Engineer: The target is human Mucin-6, or MUC6, a mucin of the stomach's protective mucus. The site combines several strands with neighbouring loops, and the binder is a helical minibinder of 98 residues.

Target sequence: GHCSLEGGSFVTTFDARPYRFHGTCTYILLQSPQLPEDGALMAVYDKSGVSHSETSLVAVVYLSRQDKIVISQDEVVTNNGEAKWLPYKTRNITVFRQTSTHLQMATSFGLELVVQLRPIFQAYVTVGPQFRGQTRGLCGNFNGDTTDDFTTSMGIAEGTASLFVDSWRAGNCPAALERETDPCS

Starting binder: GSAEEIRKLVEDAKKELEEARRLFEEAKRLAEEGNLEEAERLLTESILELLEAIFELREAARLAGDERLTEELERLAEELLKLLIEVERLYVEIEREE

This is the structural model for those sequences.
Amino acid sequence: GHCSLEGGSFVTTFDARPYRFHGTCTYILLQSPQLPEDGALMAVYDKSGVSHSETSLVAVVYLSRQDKIVISQDEVVTNNGEAKWLPYKTRNITVFRQTSTHLQMATSFGLELVVQLRPIFQAYVTVGPQFRGQTRGLCGNFNGDTTDDFTTSMGIAEGTASLFVDSWRAGNCPAALERETDPCS
Amino acid sequence: GSAEEIRKLVEDAKKELEEARRLFEEAKRLAEEGNLEEAERLLTESILELLEAIFELREAARLAGDERLTEELERLAEELLKLLIEVERLYVEIEREE
């Protein structure tokens, strides 16, 4: 299964459903019982300095009980707040430079993350077949059906990306209503 | 209806492709003149235009109720992806020269 976070705040789910949103929050990309230690993959979006999009991806975070690995657009990798030289390893995770413009986080539990640092900060999430039907978050539910990929954190399938994306906020972020615009417009 | 949405998405994608091509050609000229920083800026803008166009074509394909139209729109998005790869390759080449 492949999920992508590309420039312009574009997302493509594990079931290949494309959408766009504009928000300035941390969002849950992927939760699954297949991730050890209550693991989650999250994406951080902030105001964009480029044309064509109000917001852009600025960091990807892997969070579990043991680790908080942050890969940010300034090319600094931290774990639990501590900057790391690459390659960097934990028991189950290796982070390394794949190319001059790409970093990779490889894991023993079927999650792979590739981050393009330049020219535009983008992320590509790959999960093994054991994740099928067992994912939730912005990358969708990986069940082969695009009609329910916009399933909220409360389990409600929505027809619009804005309500879906808002439901996956991880933290105290302004709701789209407070910003007076639809983050997906 | 959906036919109107599809037509608007395709029209927008065409405008973005035209701008992306203009930016790519200007960036190539700037790189030949040695103005590498400005060339990189234009390549980045070209990539953003292409991503917009690709998204719109993929969304139009999702909205299409006809298999032939869906395949045609997806094929067009693949052609734009090939151009995007060309633009990204030039960016990497220029960055290495710095």

Analyst: All structures and binding outcomes here come from computational prediction, not measurement. Binder helix 2 lies across the target's Phe10, His52 and Ile120, while helix 3 meets its Arg118 and Pro119. Each round alters the best design so far, the template.

Engineer: Binder Leu51, in helix 2, rests on target Glu6 and Gly7; Leu84, in helix 3, makes no lasting contact. Evaluate L51M with L84I: predicted better binder, worse, or equivalent?

Analyst: Slightly better, and it becomes the template. Met51 touches only Glu6, and Ile84 stays clear of the target, so the contacts don't explain the gain.

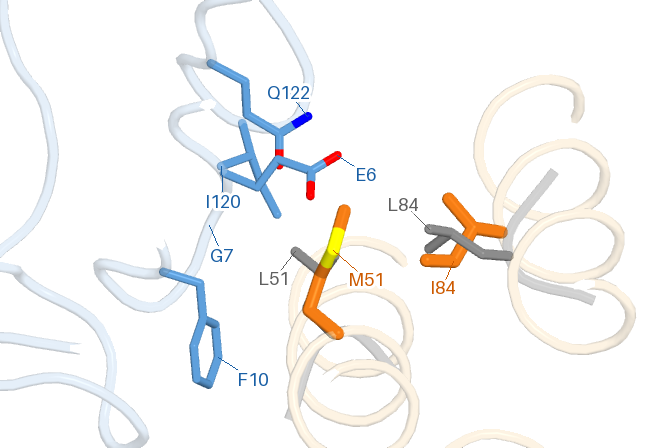
L51M and L84I near target Glu6 and Gly7, with old side chains gray, new ones orange and target residues blue. Dashes in these pictures mark polar contacts in a single prediction; only those that persist from model to model count as bonds in the text.

Engineer: In helix 3, Glu88 hydrogen-bonds to target Gln116 and touches Pro119, while Glu95 forms a salt bridge with target Arg118. How do E88Q and E95Q affect the computed favourability of binding?

Analyst: It goes down sharply, so the template stays. Gln88 keeps both contacts, and Gln95 hydrogen-bonds to Arg118. Removing two negative charges near that arginine may hurt, but the modest contact changes hardly explain so large a drop.

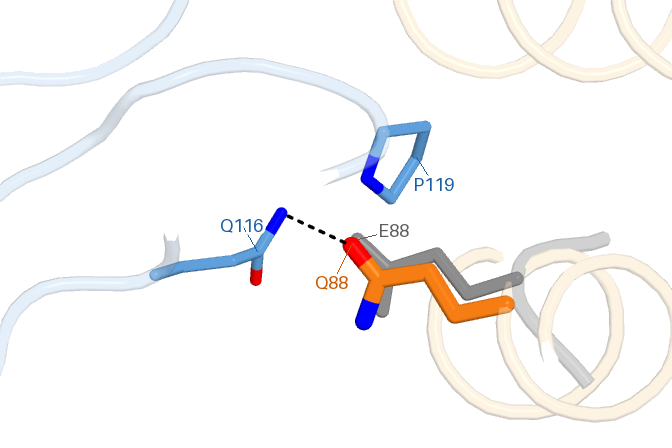
E88Q beside target Gln116 and Pro119.

Engineer: Glu52, in helix 2, lies against target Phe10 and pairs with Arg20. Is the E52M variant predicted to bind less or more avidly than the template?

Analyst: Less avidly, and it is dropped. Met52 touches target Phe10 and His52, but that packing probably cannot repay the lost salt bridge.

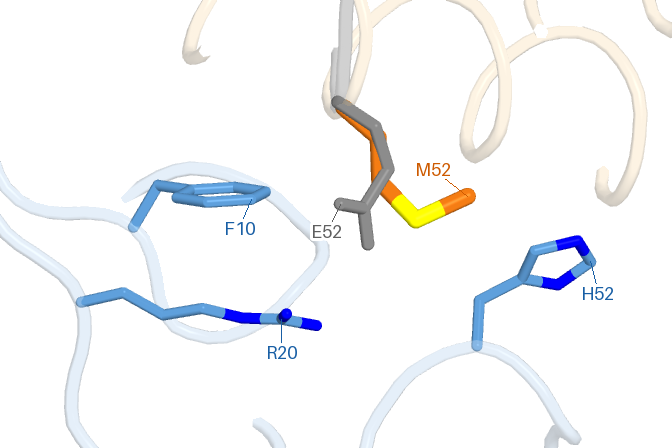
E52M among target Phe10, Arg20 and His52.

Engineer: Binder Met51 touches target Glu6, and Glu95 still pairs with target Arg118. With M51L and E95Y, would the modelled binder hold on more firmly?

Analyst: No, about as firmly as before, so neither is kept. Leu51 reaches target Glu6, Gly7 and Phe10, and Tyr95 lies against Arg118 with a hydrogen bond. Some packing on target Pro119 disappears, so gains and losses may cancel.

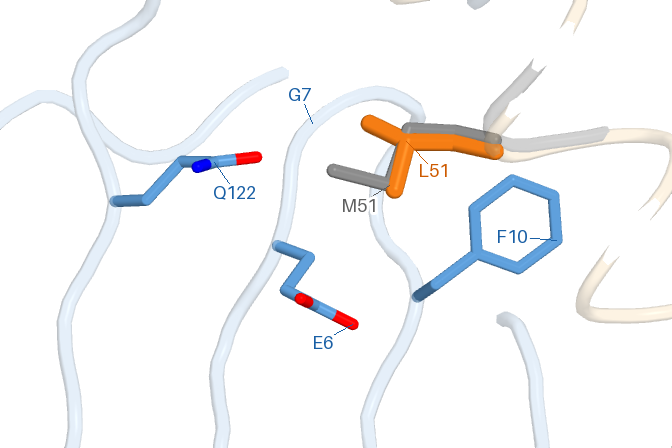
M51L near target Glu6, Gly7 and Phe10.

Engineer: Met51 again starts on Glu6, and Val92, in helix 3, only grazes target Thr101. Does M51L with V92I reduce predicted affinity?

Analyst: No, it raises it slightly, and both enter the template. Leu51 regains target Gly7, and Ile92 settles against Thr101, plausibly through its extra carbon. Either swap could be responsible.

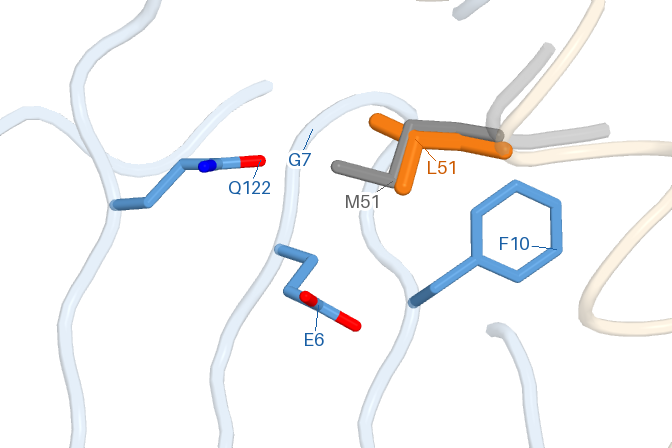
M51L beside target Glu6 and Gly7.

Engineer: In helix 2, Arg41 has no stable partner and Thr44 touches target Ile120, while binder Ile92 sits on Thr101. Is predicted binding worse or better with R41Y, T44M and I92V?

Analyst: Neither; it is about unchanged, and the template stays. Tyr41 brushes target Ser51, Met44 skims Val50, Pro119 and Ile120, and Val92 hardly reaches Thr101. New hydrogen bonds from binder Glu45 to target Ser51 and His52 may offset the looser packing.

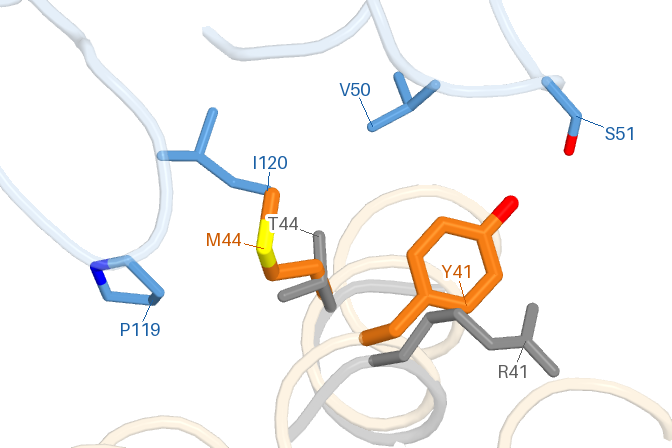
T44M and R41Y near target Val50, Ser51, Pro119 and Ile120.

Engineer: With binder Thr44 still on Ile120 and Ile92 on Thr101, evaluate T44I with I92V: predicted better binder, worse, or equivalent?

Analyst: Equivalent, so neither carries forward. Ile44 meets Ile120 as threonine does, and Val92 loosens from Thr101. A greasier side chain at 44 seems to find nothing more to hold.

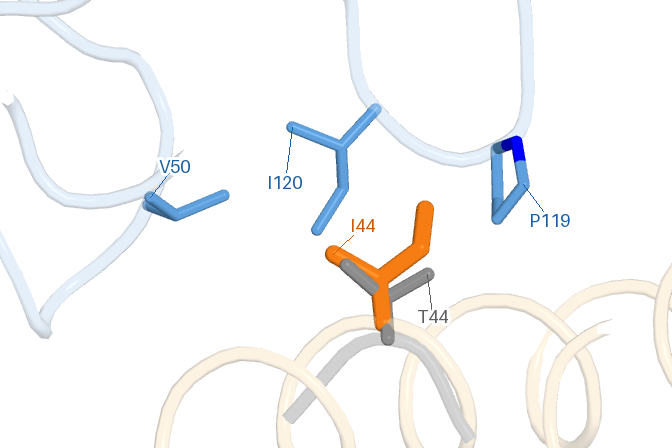
T44I beside target Val50, Pro119 and Ile120.

Engineer: Binder Ile84 has no regular target contact, while Ile92 has Thr101. How do I84F and I92V affect the computed favourability of binding?

Analyst: It goes down steeply, and the pair is discarded. The binder cannot be placed reliably on the target, so there are no contacts to interpret. Since I92V is tolerated in other combinations, I suspect the bulky Phe84 disturbs the packing of the helices.

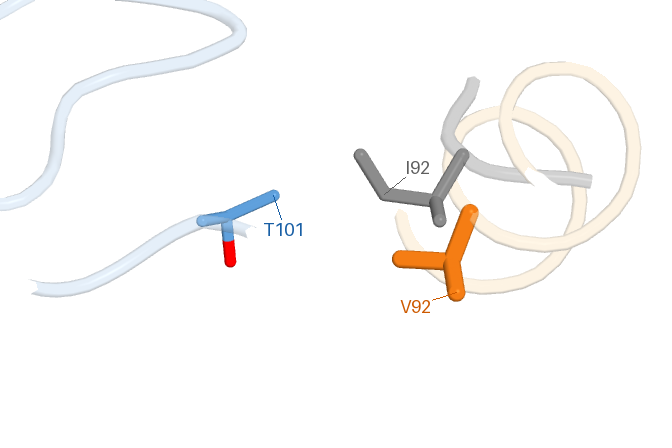
I92V beside target Thr101.

Engineer: Leu81, in helix 3, also lacks a lasting contact. Is L81W, with I92V at the Thr101 contact, expected to bind less or more avidly?

Analyst: About equally avidly; the template stands. Trp81 reaches target Glu6, but binder Leu51 loses it, and Val92 only brushes target Ser100 and Thr101. It looks like one contact traded for another.

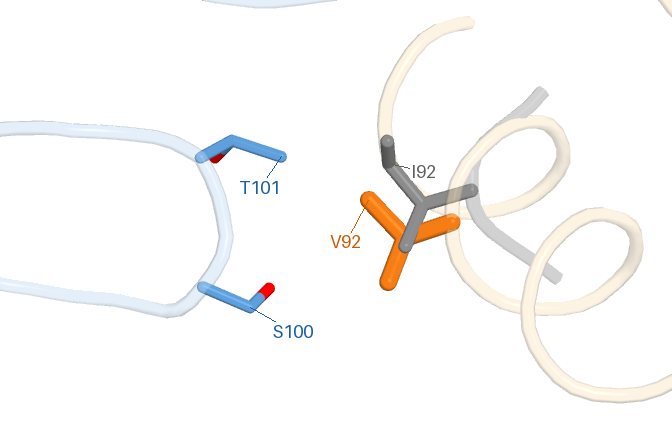
I92V near target Ser100 and Thr101.

Engineer: Arg58, in helix 2, forms a salt bridge with target Glu6, and Ile92 remains on Thr101. With R58K and I92V, would the modelled binder hold on more firmly?

Analyst: No, less firmly, so both are dropped. Val92 loosens as before, while Lys58 keeps the bridge, hydrogen-bonds to target Thr12 and touches Pro18. Those contacts don't explain the loss. Arginine's broad charged group may fit better, though the swap isn't tested alone.

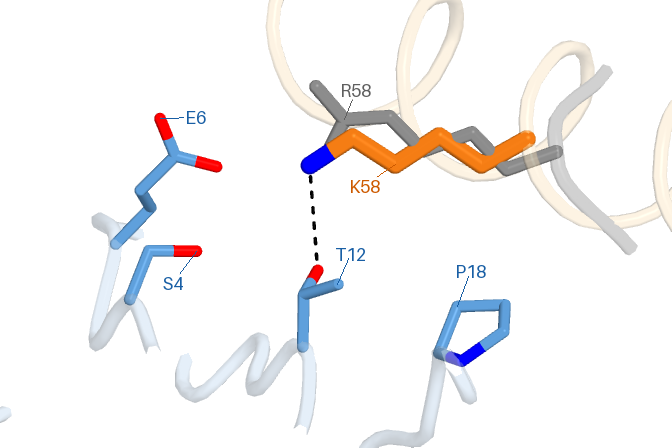
R58K among target Glu6, Thr12 and Pro18.

Engineer: Binder Ile92 touches only Thr101. Does I92Y reduce predicted affinity?

Analyst: No, it raises it, and Tyr92 joins the template. It lies against target Thr101 and Pro119, and hydrogen-bonds to Gln116 and the backbone of Arg118. A ring tipped with a hydroxyl probably suits this partly polar patch.

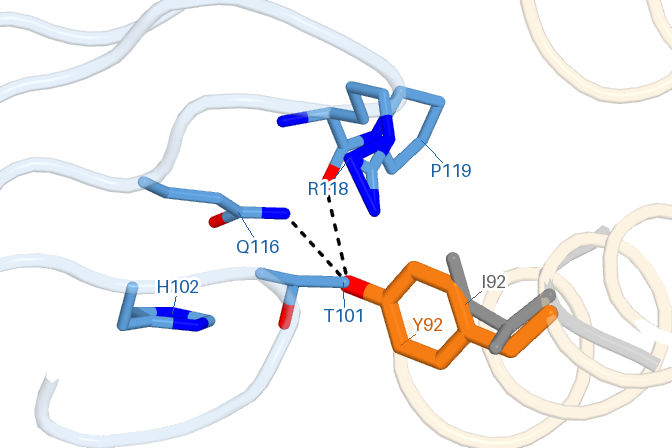
I92Y among target Thr101, Gln116, Arg118 and Pro119.

Engineer: Starting from that tyrosine, with its packing and hydrogen bonds, is predicted binding worse or better with Y92V?

Analyst: Probably worse, so Tyr92 stays. Val92 just skims target Ser100 and Thr101. Its shorter reach and lack of a hydroxyl would account for a loss.

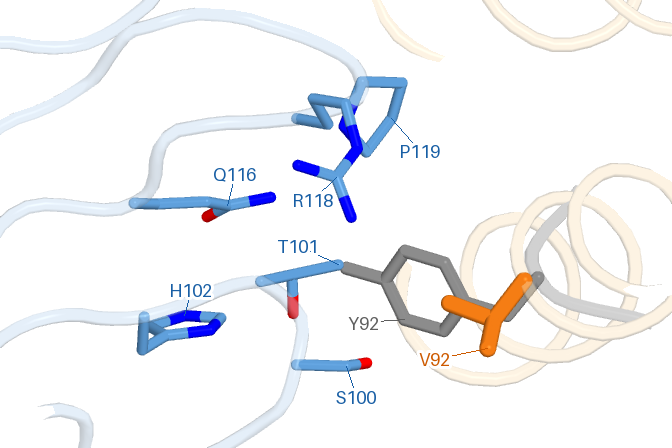
Y92V near target Ser100, Thr101, Gln116 and Arg118.

Engineer: Leu48, in helix 2, nestles among target Gly7, Val50, His52 and Ile120, and binder Tyr92 has the same contacts as before. Evaluate L48Y with Y92V: predicted better binder, worse, or equivalent?

Analyst: Better, and both enter the template. Because Y92V alone probably hurts, the credit points to Tyr48. It has the same neighbours as leucine, so its larger ring may fill the space more completely. The gain comes despite Val92's faint contacts and binder Glu49 losing its hydrogen bond to His52.

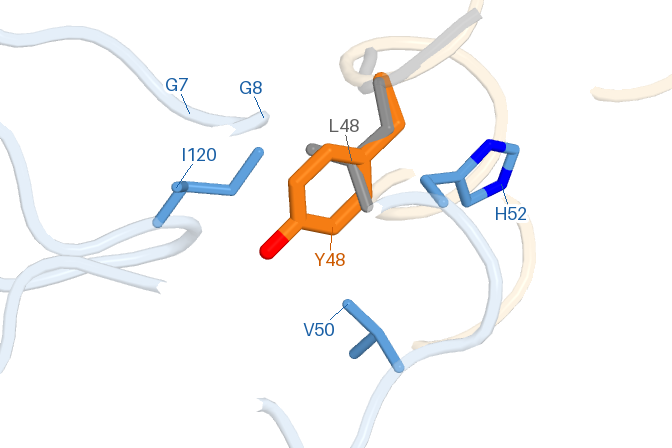
L48Y among target Gly7, Val50, His52 and Ile120.

Engineer: In helix 2, Glu59 grazes target Pro18, and Arg62 sits near target Arg17, another positive charge. Binder Glu88 still meets Gln116 and Pro119. How do E59L, R62Y and E88M affect the computed favourability of binding?

Analyst: It goes up, and all three are kept. Leu59 rests on Pro18, and Tyr62 on target Arg17, Pro18 and Thr146. Met88 gives up the Gln116 hydrogen bond and lies against Thr101 and Pro119. Less repulsion and more nonpolar packing are likely reasons, but the swaps' contributions can't be separated.

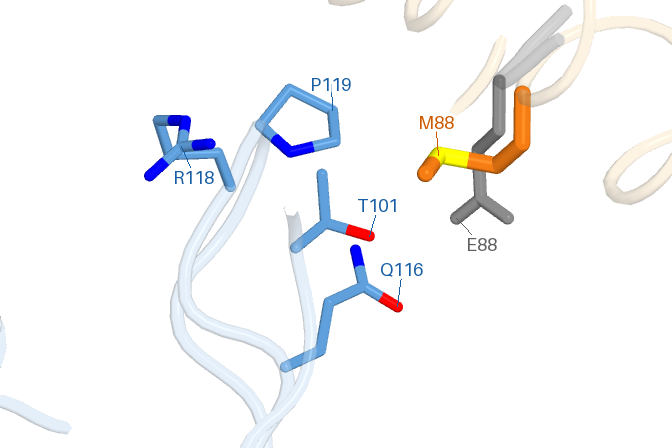
E88M near target Thr101, Gln116 and Pro119.

Engineer: Binder Arg58 now pairs with target Glu6, hydrogen-bonds to Thr12 and touches Pro18. Is the R58Y variant expected to bind less or more avidly?

Analyst: Less avidly, so arginine stays. Tyr58 keeps only Pro18, and binder Leu51 also loses Glu6. A neutral ring apparently cannot replace the charge pairing and hydrogen bond.

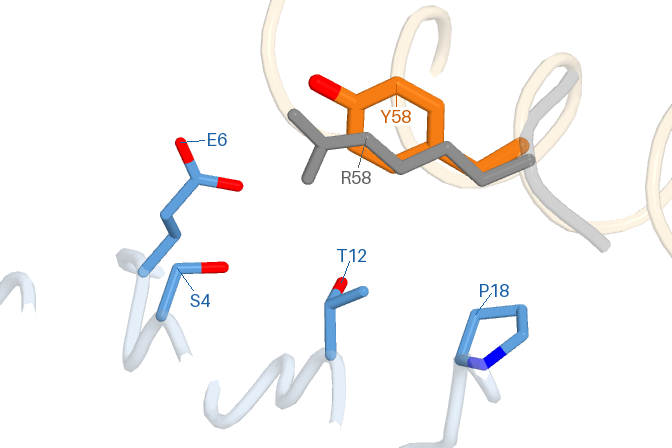
R58Y among target Glu6, Thr12 and Pro18.

Engineer: Ser2, in helix 1, has no stable target contact, and binder Leu59 rests on Pro18. With S2K and L59A, would the modelled binder hold on more firmly?

Analyst: No, slightly less firmly, and neither is kept. Lys2 finds no partner. Binder Ala59 and Tyr62 exchange Pro18 for target Pro183, and Tyr62 also trades target Thr146 for Cys184. Leucine's bulk may help seat this end of helix 2.

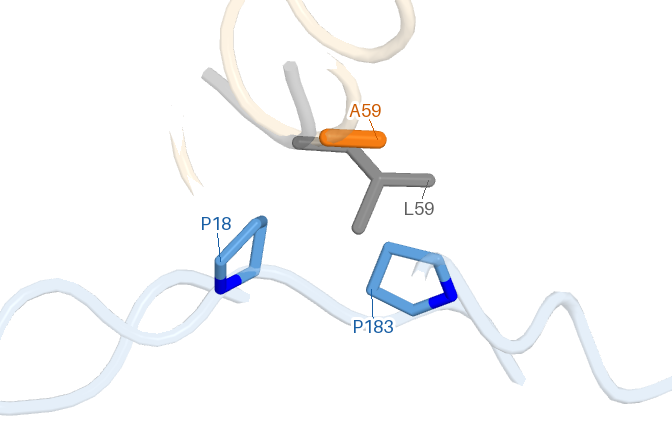
L59A with target Pro18 and Pro183.

Engineer: Glu5, also in helix 1, makes no lasting contact. Does E5K reduce predicted affinity?

Analyst: No, it leaves it about as is, and the template stays. Lys5 doesn't engage the target either, which probably explains the tolerance. Binder Glu52 loses its bridge to Arg20 and Met88 its contact with Thr101, and it is unclear why that carries no evident cost.

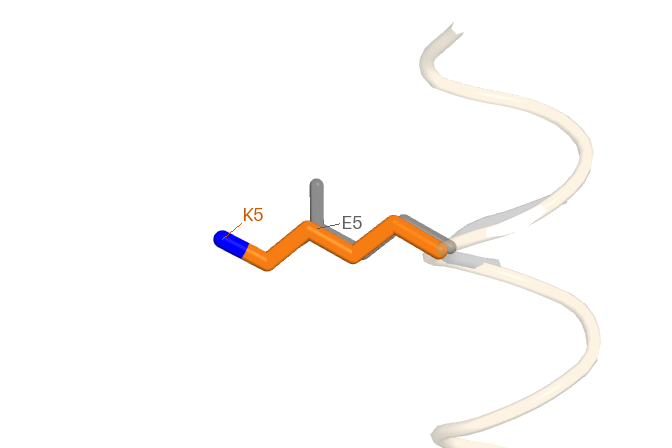
E5K, with no target residue close enough to be drawn.

Engineer: Which design is best overall?

Analyst: The template from round 14, predicted to bind far better than the start, with a confidently modelled interface. It carries L48Y, E59L, R62Y, L84I and E88M.

Final binder: GSAEEIRKLVEDAKKELEEARRLFEEAKRLAEEGNLEEAERLLTESIYELLEAIFELRLAAYLAGDERLTEELERLAEELLKLIIEVMRLYVEIEREE

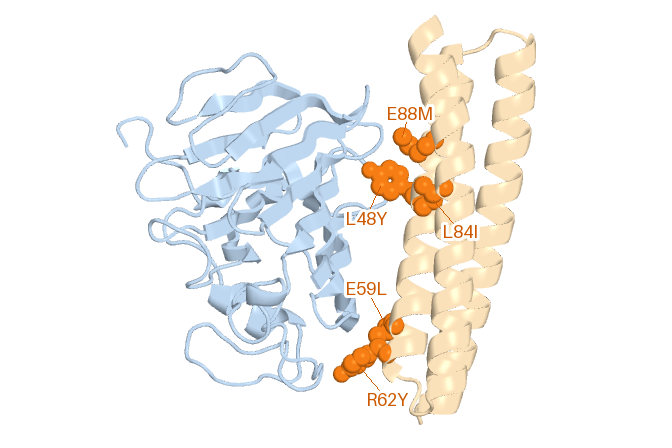
The whole final complex, with the target pale blue, the binder pale orange and side chains that differ from the start as orange spheres.

Engineer: What does this target want from a binder?

Analyst: The predictions favour a broad packing face on helix 2, bordered by matched charges. Tyrosine suits binder position 48, among target Gly7, Val50, His52 and Ile120. Binder Thr44, Ile47, Leu51 and Phe55 complete that face, though 47 and 55 are never varied. Glutamate at 52 and arginine at 58 are preferred, facing target Arg20 and Glu6 respectively.

Leucine at 59 and tyrosine at 62, around target Pro18, are favoured as a set with methionine at 88. On helix 3, Met88, Tyr91 and Glu95 cover the target's Arg118 and Pro119. Tyrosine at 92 also helps, but it is untested alongside Tyr48.

The predictions argue against replacing the charge at 52 or 58 with a neutral side chain, and against glutamine at both 88 and 95. Less certainly, they disfavour phenylalanine at 84, lysine at 58 and alanine at 59. The lysines tried on helix 1 show no benefit.